Researcher: This site on a DUF1805 domain-containing protein mixes leucines and exposed backbone with charges of both signs. How can a nanobody cover the greasy parts while satisfying the polar ones?

The target sequence is: MVVYVSLSIIVVKLIKQEGKKFFGIKVDLGNAPLLIIKGESGYVMCGYLNINVAEKLGDIAAMVRGVKTIDEILDKEIYAVTSKAKELGIREGMKVHEILKLL

The starting nanobody is: QVQLVESGGGLVQAGGSLRLSCAASGFTSNDYTAYWYRQAPGKEREWVAAIGSDGSTTRYADSVKGRFTISRDNAKNTVYLQMNSLKPEDTAVYYCNVLSRDSSGKLVHYWGQGTQVTVSA

In silico complex, binder last:
């Protein structure tokens, strides 16, 4: 088994909200970070990821923009959503912390 | 005028079952997301379950997963919560909540008045 660990490049942070666990993931890509908050069955993505691909795959996903840290995501307004996310009541303009329980 | 009326609450022994209903009226379509919340005495209201407009996508709080099932009958505009293996910790007022658009097109959460569920040891 080969294990590669670099805390300066990849950060995984546990987020607990309303009795549920979520994982914030930050990958330092150089000019801006790749950022995700992954829940049990859905996720929040940053602008590096493709919402149209998430839509085609049937993902429960919401997109934010203009974030540099995992914690910033929680208070950001959702910019775009997949149709599966809309079924759960997730909408553009909502803040991530308001809908995290649905992921 | 939109109205949500919960029913099916009551007193039940631990390990028992109850089925809650939420009759939704005043909606012109089934294009709404429905939720159940509950509030125990002295505690904040907490989310329990969610169901999408076509009934196929559901979500549950971890504390009820495997014991509760949310469903809907769109022909009757009714949302259900089947509660099995009830525990004293499930004692609360249960509220139906619907996310839908109002007459101006804005998304609004509508709330029912709640139904009491009491689970005795």

Modeller: Every structure and binding outcome here is computed rather than measured. Numbering is sequential along each chain, not by an antibody scheme. Initially, the binder's CDR1 and CDR2 meet target Glu87, Leu88 and Gly89, CDR3 lies by target Arg91, and the framework reaches target Lys20, Glu40, Lys101 and Leu102.

Researcher: Binder Thr57 hydrogen-bonds to target Glu87 and rests against Leu88, while binder Thr28, Asn30 and Gly55 make no lasting contact. Do T28I, N30D, G55E and T57E together strengthen binding?

Modeller: No, predicted binding weakens greatly, and no reliable arrangement emerges. Added carboxylates may repel target Glu87, though no single change can be blamed.

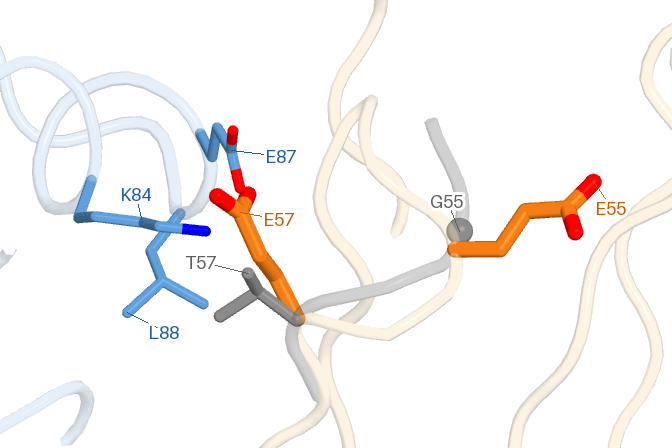
T57E and G55E overlaid on the earlier pose near target Lys84, Glu87 and Leu88, with old side chains gray, new ones orange and target residues blue. In every panel, a dashed line is a polar contact in that particular model; only those that persist from model to model count as bonds in the text.

Researcher: Binder Arg101 sits near the like-charged target Arg91. Would R101N, with T57R at that same threonine, tighten or loosen the grip?

Modeller: Loosen it sharply, in the prediction, leaving the docking uncertain. The charges look suitable, but arginine may be too long for position 57. Either change could be responsible.

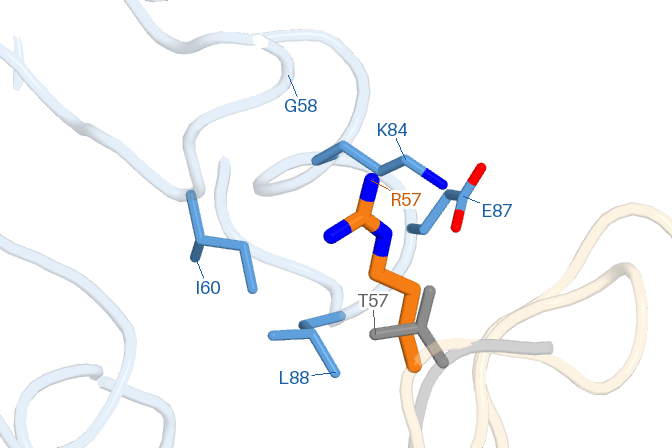
T57R overlaid on the earlier pose near target Ile60, Lys84, Glu87 and Leu88.

Researcher: Briefly: T57I alone, giving up the hydroxyl that bonds to target Glu87, and binding?

Modeller: It improves predicted binding, making this the best design so far. Ile57 nestles against target Ile60, Lys84, Glu87 and Leu88. Covering their nonpolar portions probably outweighs the lost hydrogen bond.

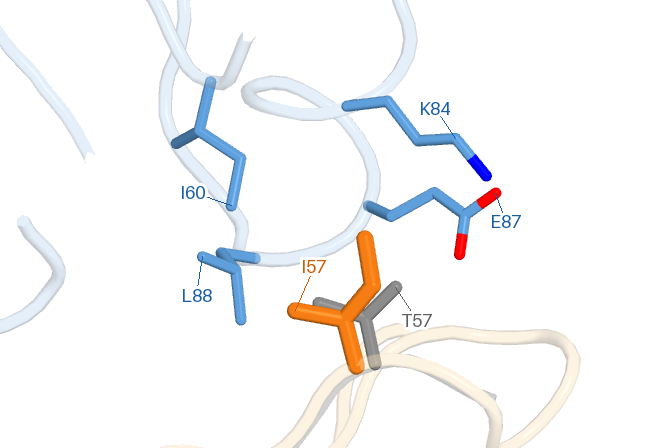
T57I beside target Ile60, Lys84, Glu87 and Leu88.

Researcher: Binder Arg59 lies against target Leu88 and Leu102 and hydrogen-bonds to the latter's backbone. After R59N, does the nanobody bind more or less avidly?

Modeller: Much less avidly, the prediction suggests, with no dependable placement. Asparagine is probably too short to both cover the leucines and reach that backbone.

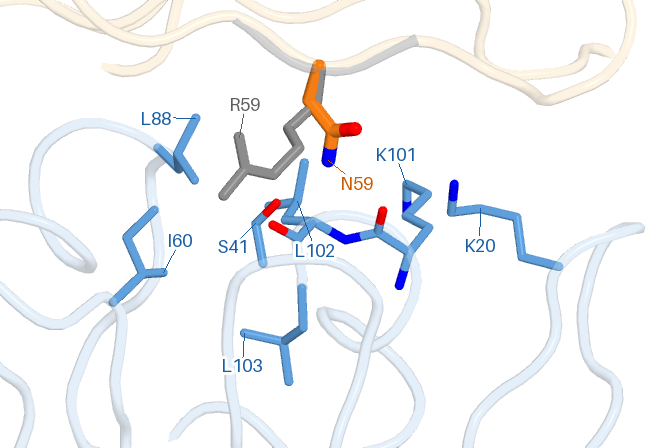
R59N overlaid on the earlier pose near target Leu88, Lys101 and Leu102.

Researcher: Binder Gly52 just grazes target Glu87. Does G52L bring stronger binding?

Modeller: No, modelled binding weakens drastically and the complex is poorly defined. There may be no room for leucine, or CDR2 may need glycine's backbone freedom.

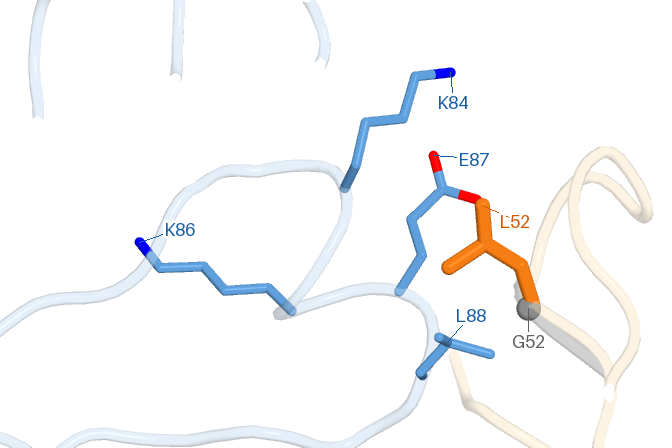
G52L overlaid on the earlier pose near target Glu87 and Leu88.

Researcher: Binder Thr33 hydrogen-bonds to the backbone of target Glu87 and Gly89 and touches Leu88. Binder Ile51 skims Glu87, Arg59 holds the leucines, and Leu99 meets Gly89. Would T33M, I51N, R59A and L99K tighten or loosen the grip?

Modeller: The expected grip is far looser, without a trustworthy docking. Losing Arg59 might suffice, although methionine could also crowd the target's backbone.

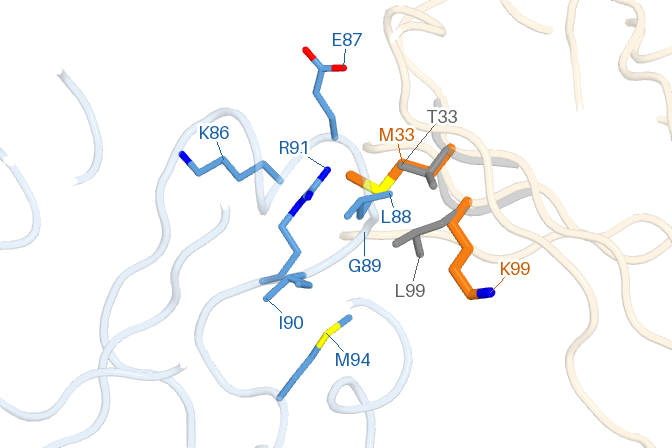
T33M and L99K overlaid on the earlier pose near target Leu88, Gly89 and Arg91.

Researcher: Binder Arg101 and Leu107 both neighbour target Arg91. What do R101F and L107F do alongside G52P by target Glu87 and R59S by the leucines?

Modeller: They badly impair predicted binding, and no convincing complex forms. Gly52 and Arg59 both proved sensitive alone, so this says little about the phenylalanines.

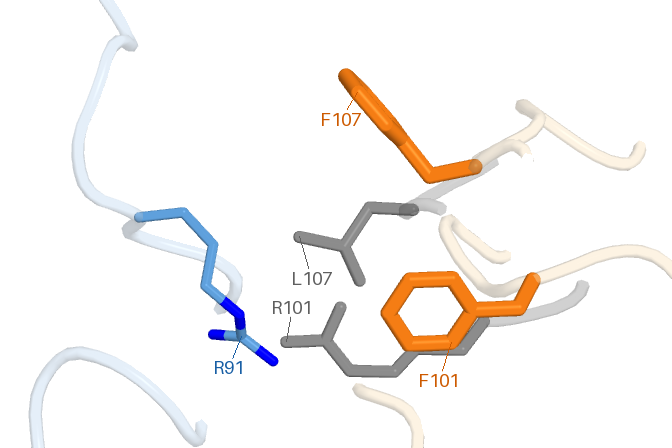
R101F and L107F overlaid on the earlier pose near target Arg91.

Researcher: Binder Asp54 is close to the like-charged target Glu87, and Leu107 leans on target Arg91. After D54S and L107E, is binding more or less avid?

Modeller: More avid, as modelled, and both join Ile57 in the best design so far. Ser54 hydrogen-bonds to Glu87 through side chain and backbone, while Glu107 forms a salt bridge with Arg91. Ile57 loses touch with target Ile60. Relieving repulsion and pairing charges could each help, but their shares are unknown.

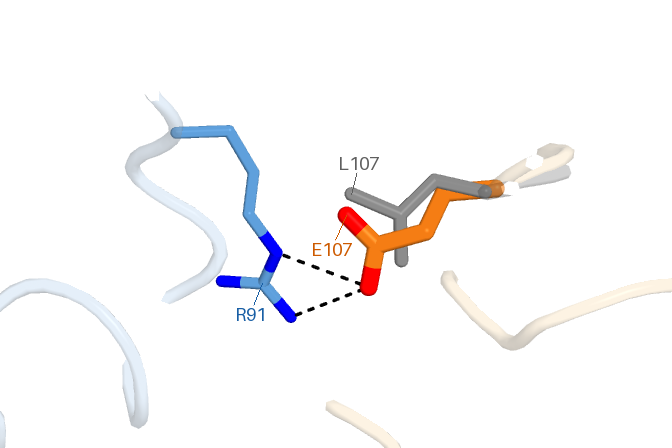
L107E beside target Arg91.

Researcher: Binder Gly52 now brushes target Glu87 and Leu88. Does G52P alone strengthen binding?

Modeller: No, computed binding falls steeply, with no credible placement. Proline adds bulk and restricts the backbone, so either explanation for leucine still fits.

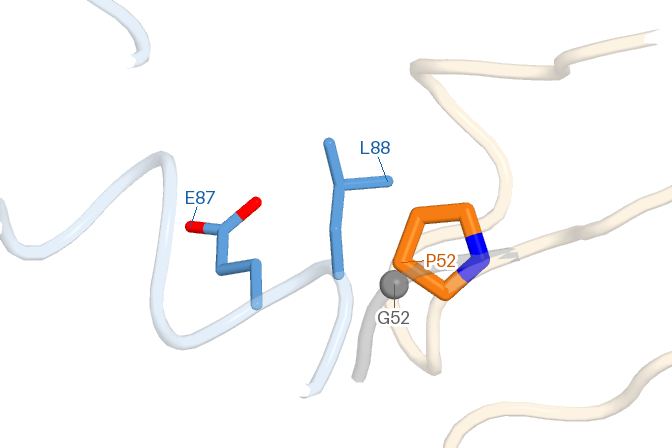
G52P beside target Glu87 and Leu88.

Researcher: Would T33A, removing the binder threonine's hydrogen bonds to the backbone of target Glu87 and Gly89, tighten or loosen the grip?

Modeller: Tighten it, by prediction, so Ala33 enters the best design so far. It touches only target Leu88, but binder Tyr35 now reaches Leu102, Ile57 regains Ile60, and Ser53 makes a backbone-to-backbone hydrogen bond with Glu87. The smaller side chain probably lets its neighbours settle closer.

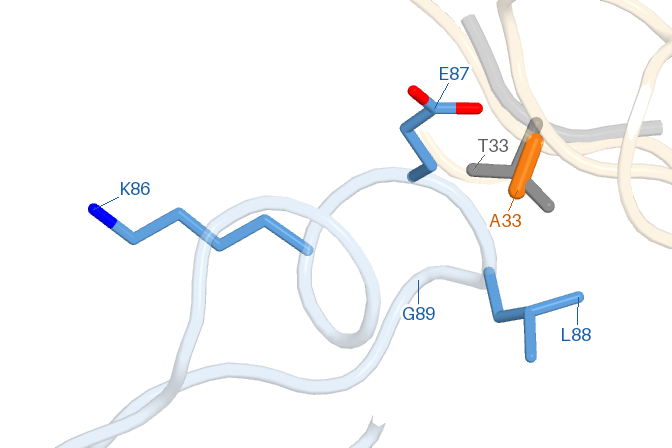
T33A beside target Glu87, Leu88 and Gly89.

Researcher: Briefly: A33D, replacing that methyl against target Leu88, and binding?

Modeller: It severely impairs modelled binding, and the docking becomes unreliable. A carboxylate would likely be buried against leucine and backbone carbonyls, shedding water without compensation.

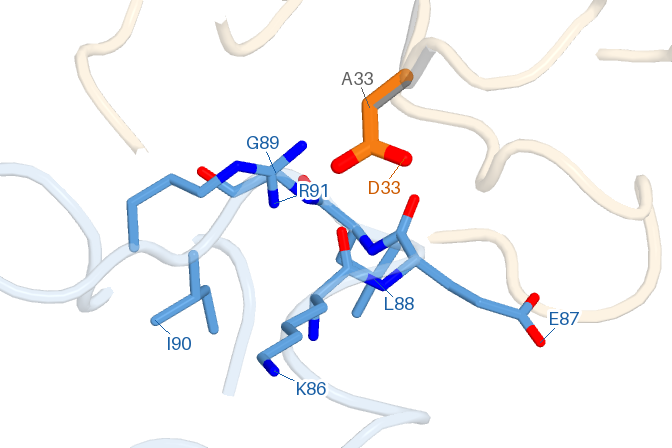
A33D overlaid on the earlier pose near target Glu87, Leu88 and Gly89.

Researcher: Binder Ser53 and Ser54 hydrogen-bond to target Glu87, Gly52 skirts it, and Arg59 bonds to Leu102. After G52H, S53N, S54P and R59P, is binding more or less avid?

Modeller: Far less avid, the model suggests, with no settled orientation. Prolines remove hydrogen-bond donors and may distort CDR2, though the changes cannot be separated.

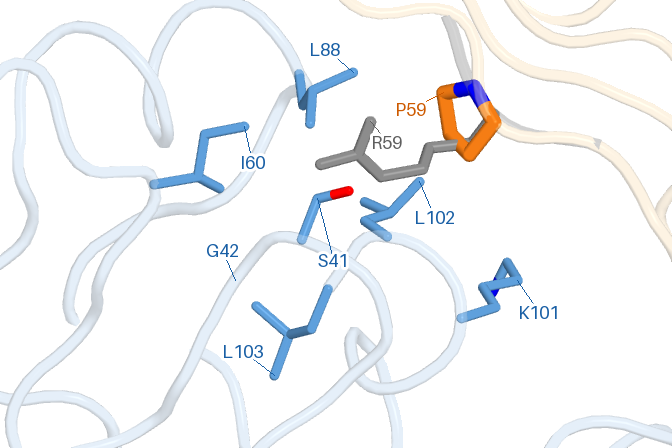
R59P overlaid on the earlier pose near target Leu88 and Leu102.

Researcher: Binder Ser103 and His109, in CDR3, have no persistent target contact. Do S103Y and H109F bring stronger binding?

Modeller: No, predicted binding roughly matches the best design so far, which stays. Neither new ring finds a steady partner, which probably explains it.

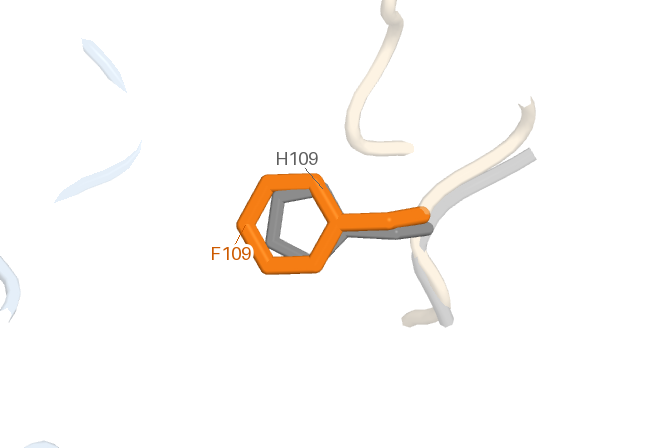
H109F, with no target residue close enough to draw.

Researcher: Binder Tyr35 hydrogen-bonds to the backbone of target Leu88 and touches Leu102. Would Y35M tighten or loosen the grip?

Modeller: Loosen it, according to the prediction. Met35 lies against target Lys101 and Leu102 but loses the hydrogen bond, which nonpolar contact apparently cannot replace here.

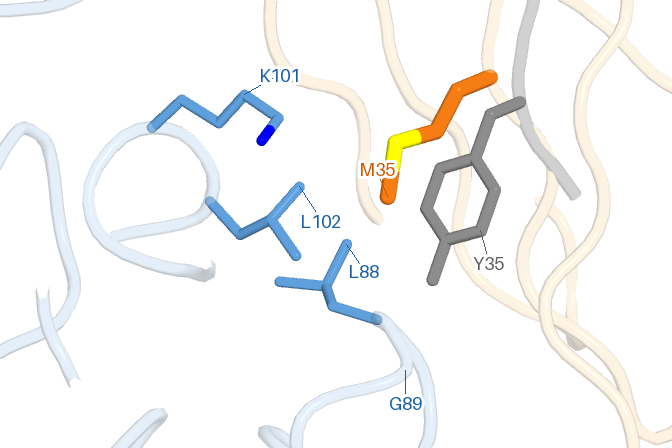
Y35M beside target Leu88, Lys101 and Leu102.

Researcher: Binder Ala33 touches target Leu88, Ser54 bonds to Glu87, and Glu107 pairs with Arg91. What of the reversions A33T, S54D and E107L, plus N30S at a noncontacting position?

Modeller: They heavily impair computed binding. Ser30 stays uninvolved and Thr33 regains its hydrogen bonds, but Asp54 again faces Glu87 and the Arg91 salt bridge disappears. Ser53's backbone bond and Ile57's contact with Ile60 go too. Undoing the earlier gains probably explains the loss.

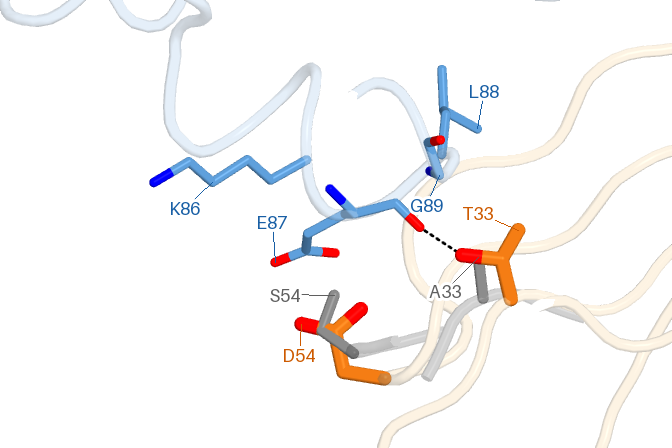
A33T and S54D beside target Glu87, Leu88 and Gly89.

Researcher: Binder Val108, like Ser103, lacks a regular partner. After S103Y and V108Q, is binding more or less avid?

Modeller: Apparently neither; predicted binding looks about unchanged. Both new side chains stay clear of the target, and the variant is not kept.

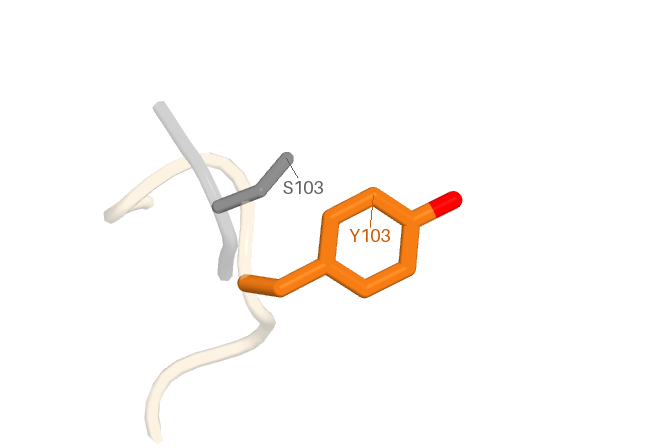
S103Y, with no target residue close enough to draw.

Researcher: Binder Ser53 bonds to target Glu87 backbone to backbone. Does S53G, with S103Y, V108Q and H109F at those noncontacting positions, strengthen binding?

Modeller: Yes, stronger binding is predicted, and all four enter the best design so far. Gly53 keeps the bond, and Ser54 regains a backbone bond to Glu87. Phe109 meets target Met94, Leu99 reaches Arg91, and Glu107 keeps its salt bridge but no longer nestles against Arg91. Tyr103 and Gln108 remain uninvolved. Glycine may ease the CDR2 turn, and the other changes did little in pairs, but no variant isolates S53G.

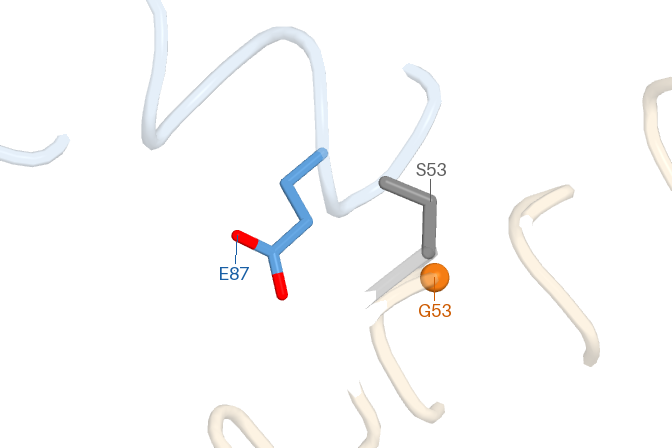
S53G beside target Glu87.

Researcher: Binder Ala33 touches target Leu88, and Ile57 contacts target Ile60, Lys84, Glu87 and Leu88. Would A33S with I57Y tighten or loosen the grip?

Modeller: Loosen it greatly, as computed, with no clear binding geometry. Tyrosine may be too bulky, or serine too polar for its spot.

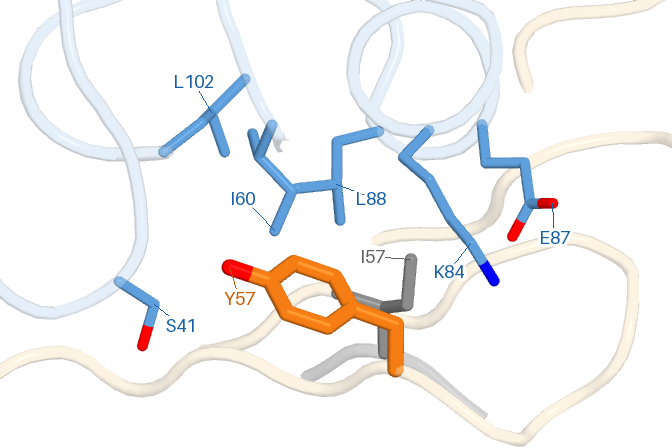
I57Y overlaid on the earlier pose near target Ile60, Lys84, Glu87 and Leu88.

Researcher: Briefly: I57F alone, against that same patch, and binding?

Modeller: It greatly impairs predicted binding. Phe57 touches the same residues as isoleucine, so contacts do not explain this. A flat ring may fit less well than a compact, branched side chain.

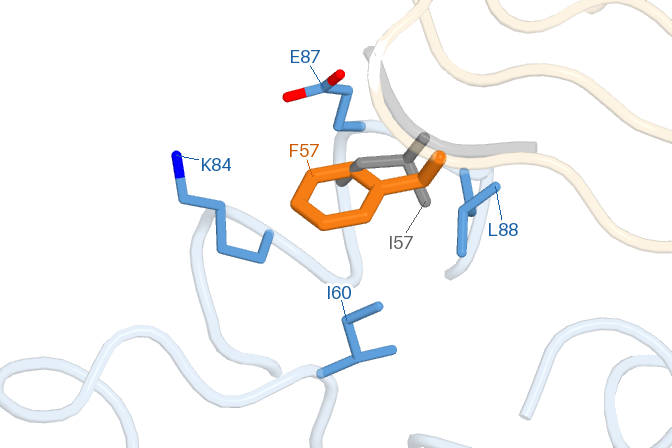
I57F beside target Ile60, Lys84, Glu87 and Leu88.

Researcher: Which design is best overall?

Modeller: The one carrying T33A, S53G, D54S, T57I, S103Y, L107E, V108Q and H109F. Its interface is modelled with confidence, and it is predicted to bind far better than the start.

Its sequence is: QVQLVESGGGLVQAGGSLRLSCAASGFTSNDYAAYWYRQAPGKEREWVAAIGGSGSITRYADSVKGRFTISRDNAKNTVYLQMNSLKPEDTAVYYCNVLSRDYSGKEQFYWGQGTQVTVSA

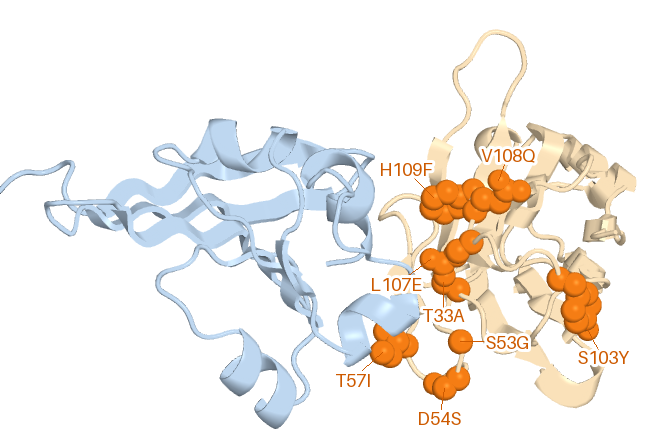
The final complex, with target pale blue, binder pale orange and side chains differing from the start as orange spheres.

Researcher: What does this target want from a binder?

Modeller: The predictions favor a close fit around target Glu87 and Leu88, with alanine at binder position 33, glycine at 52 and isoleucine at 57. They favor Tyr35 and Arg59 for hydrogen-bonding to the backbone of target Leu88 and Leu102. With less certainty about individual contributions, they favor small, uncharged residues at 53 and 54 bonding to Glu87, glutamate at 107 opposite Arg91, and nonpolar Leu99 and Phe109 by target Gly89 and Met94. They disfavor bulk or proline at 52, aromatic rings at 57, shortening Arg59, removing Tyr35's hydrogen bond, and acidic side chains at 33 or facing Glu87.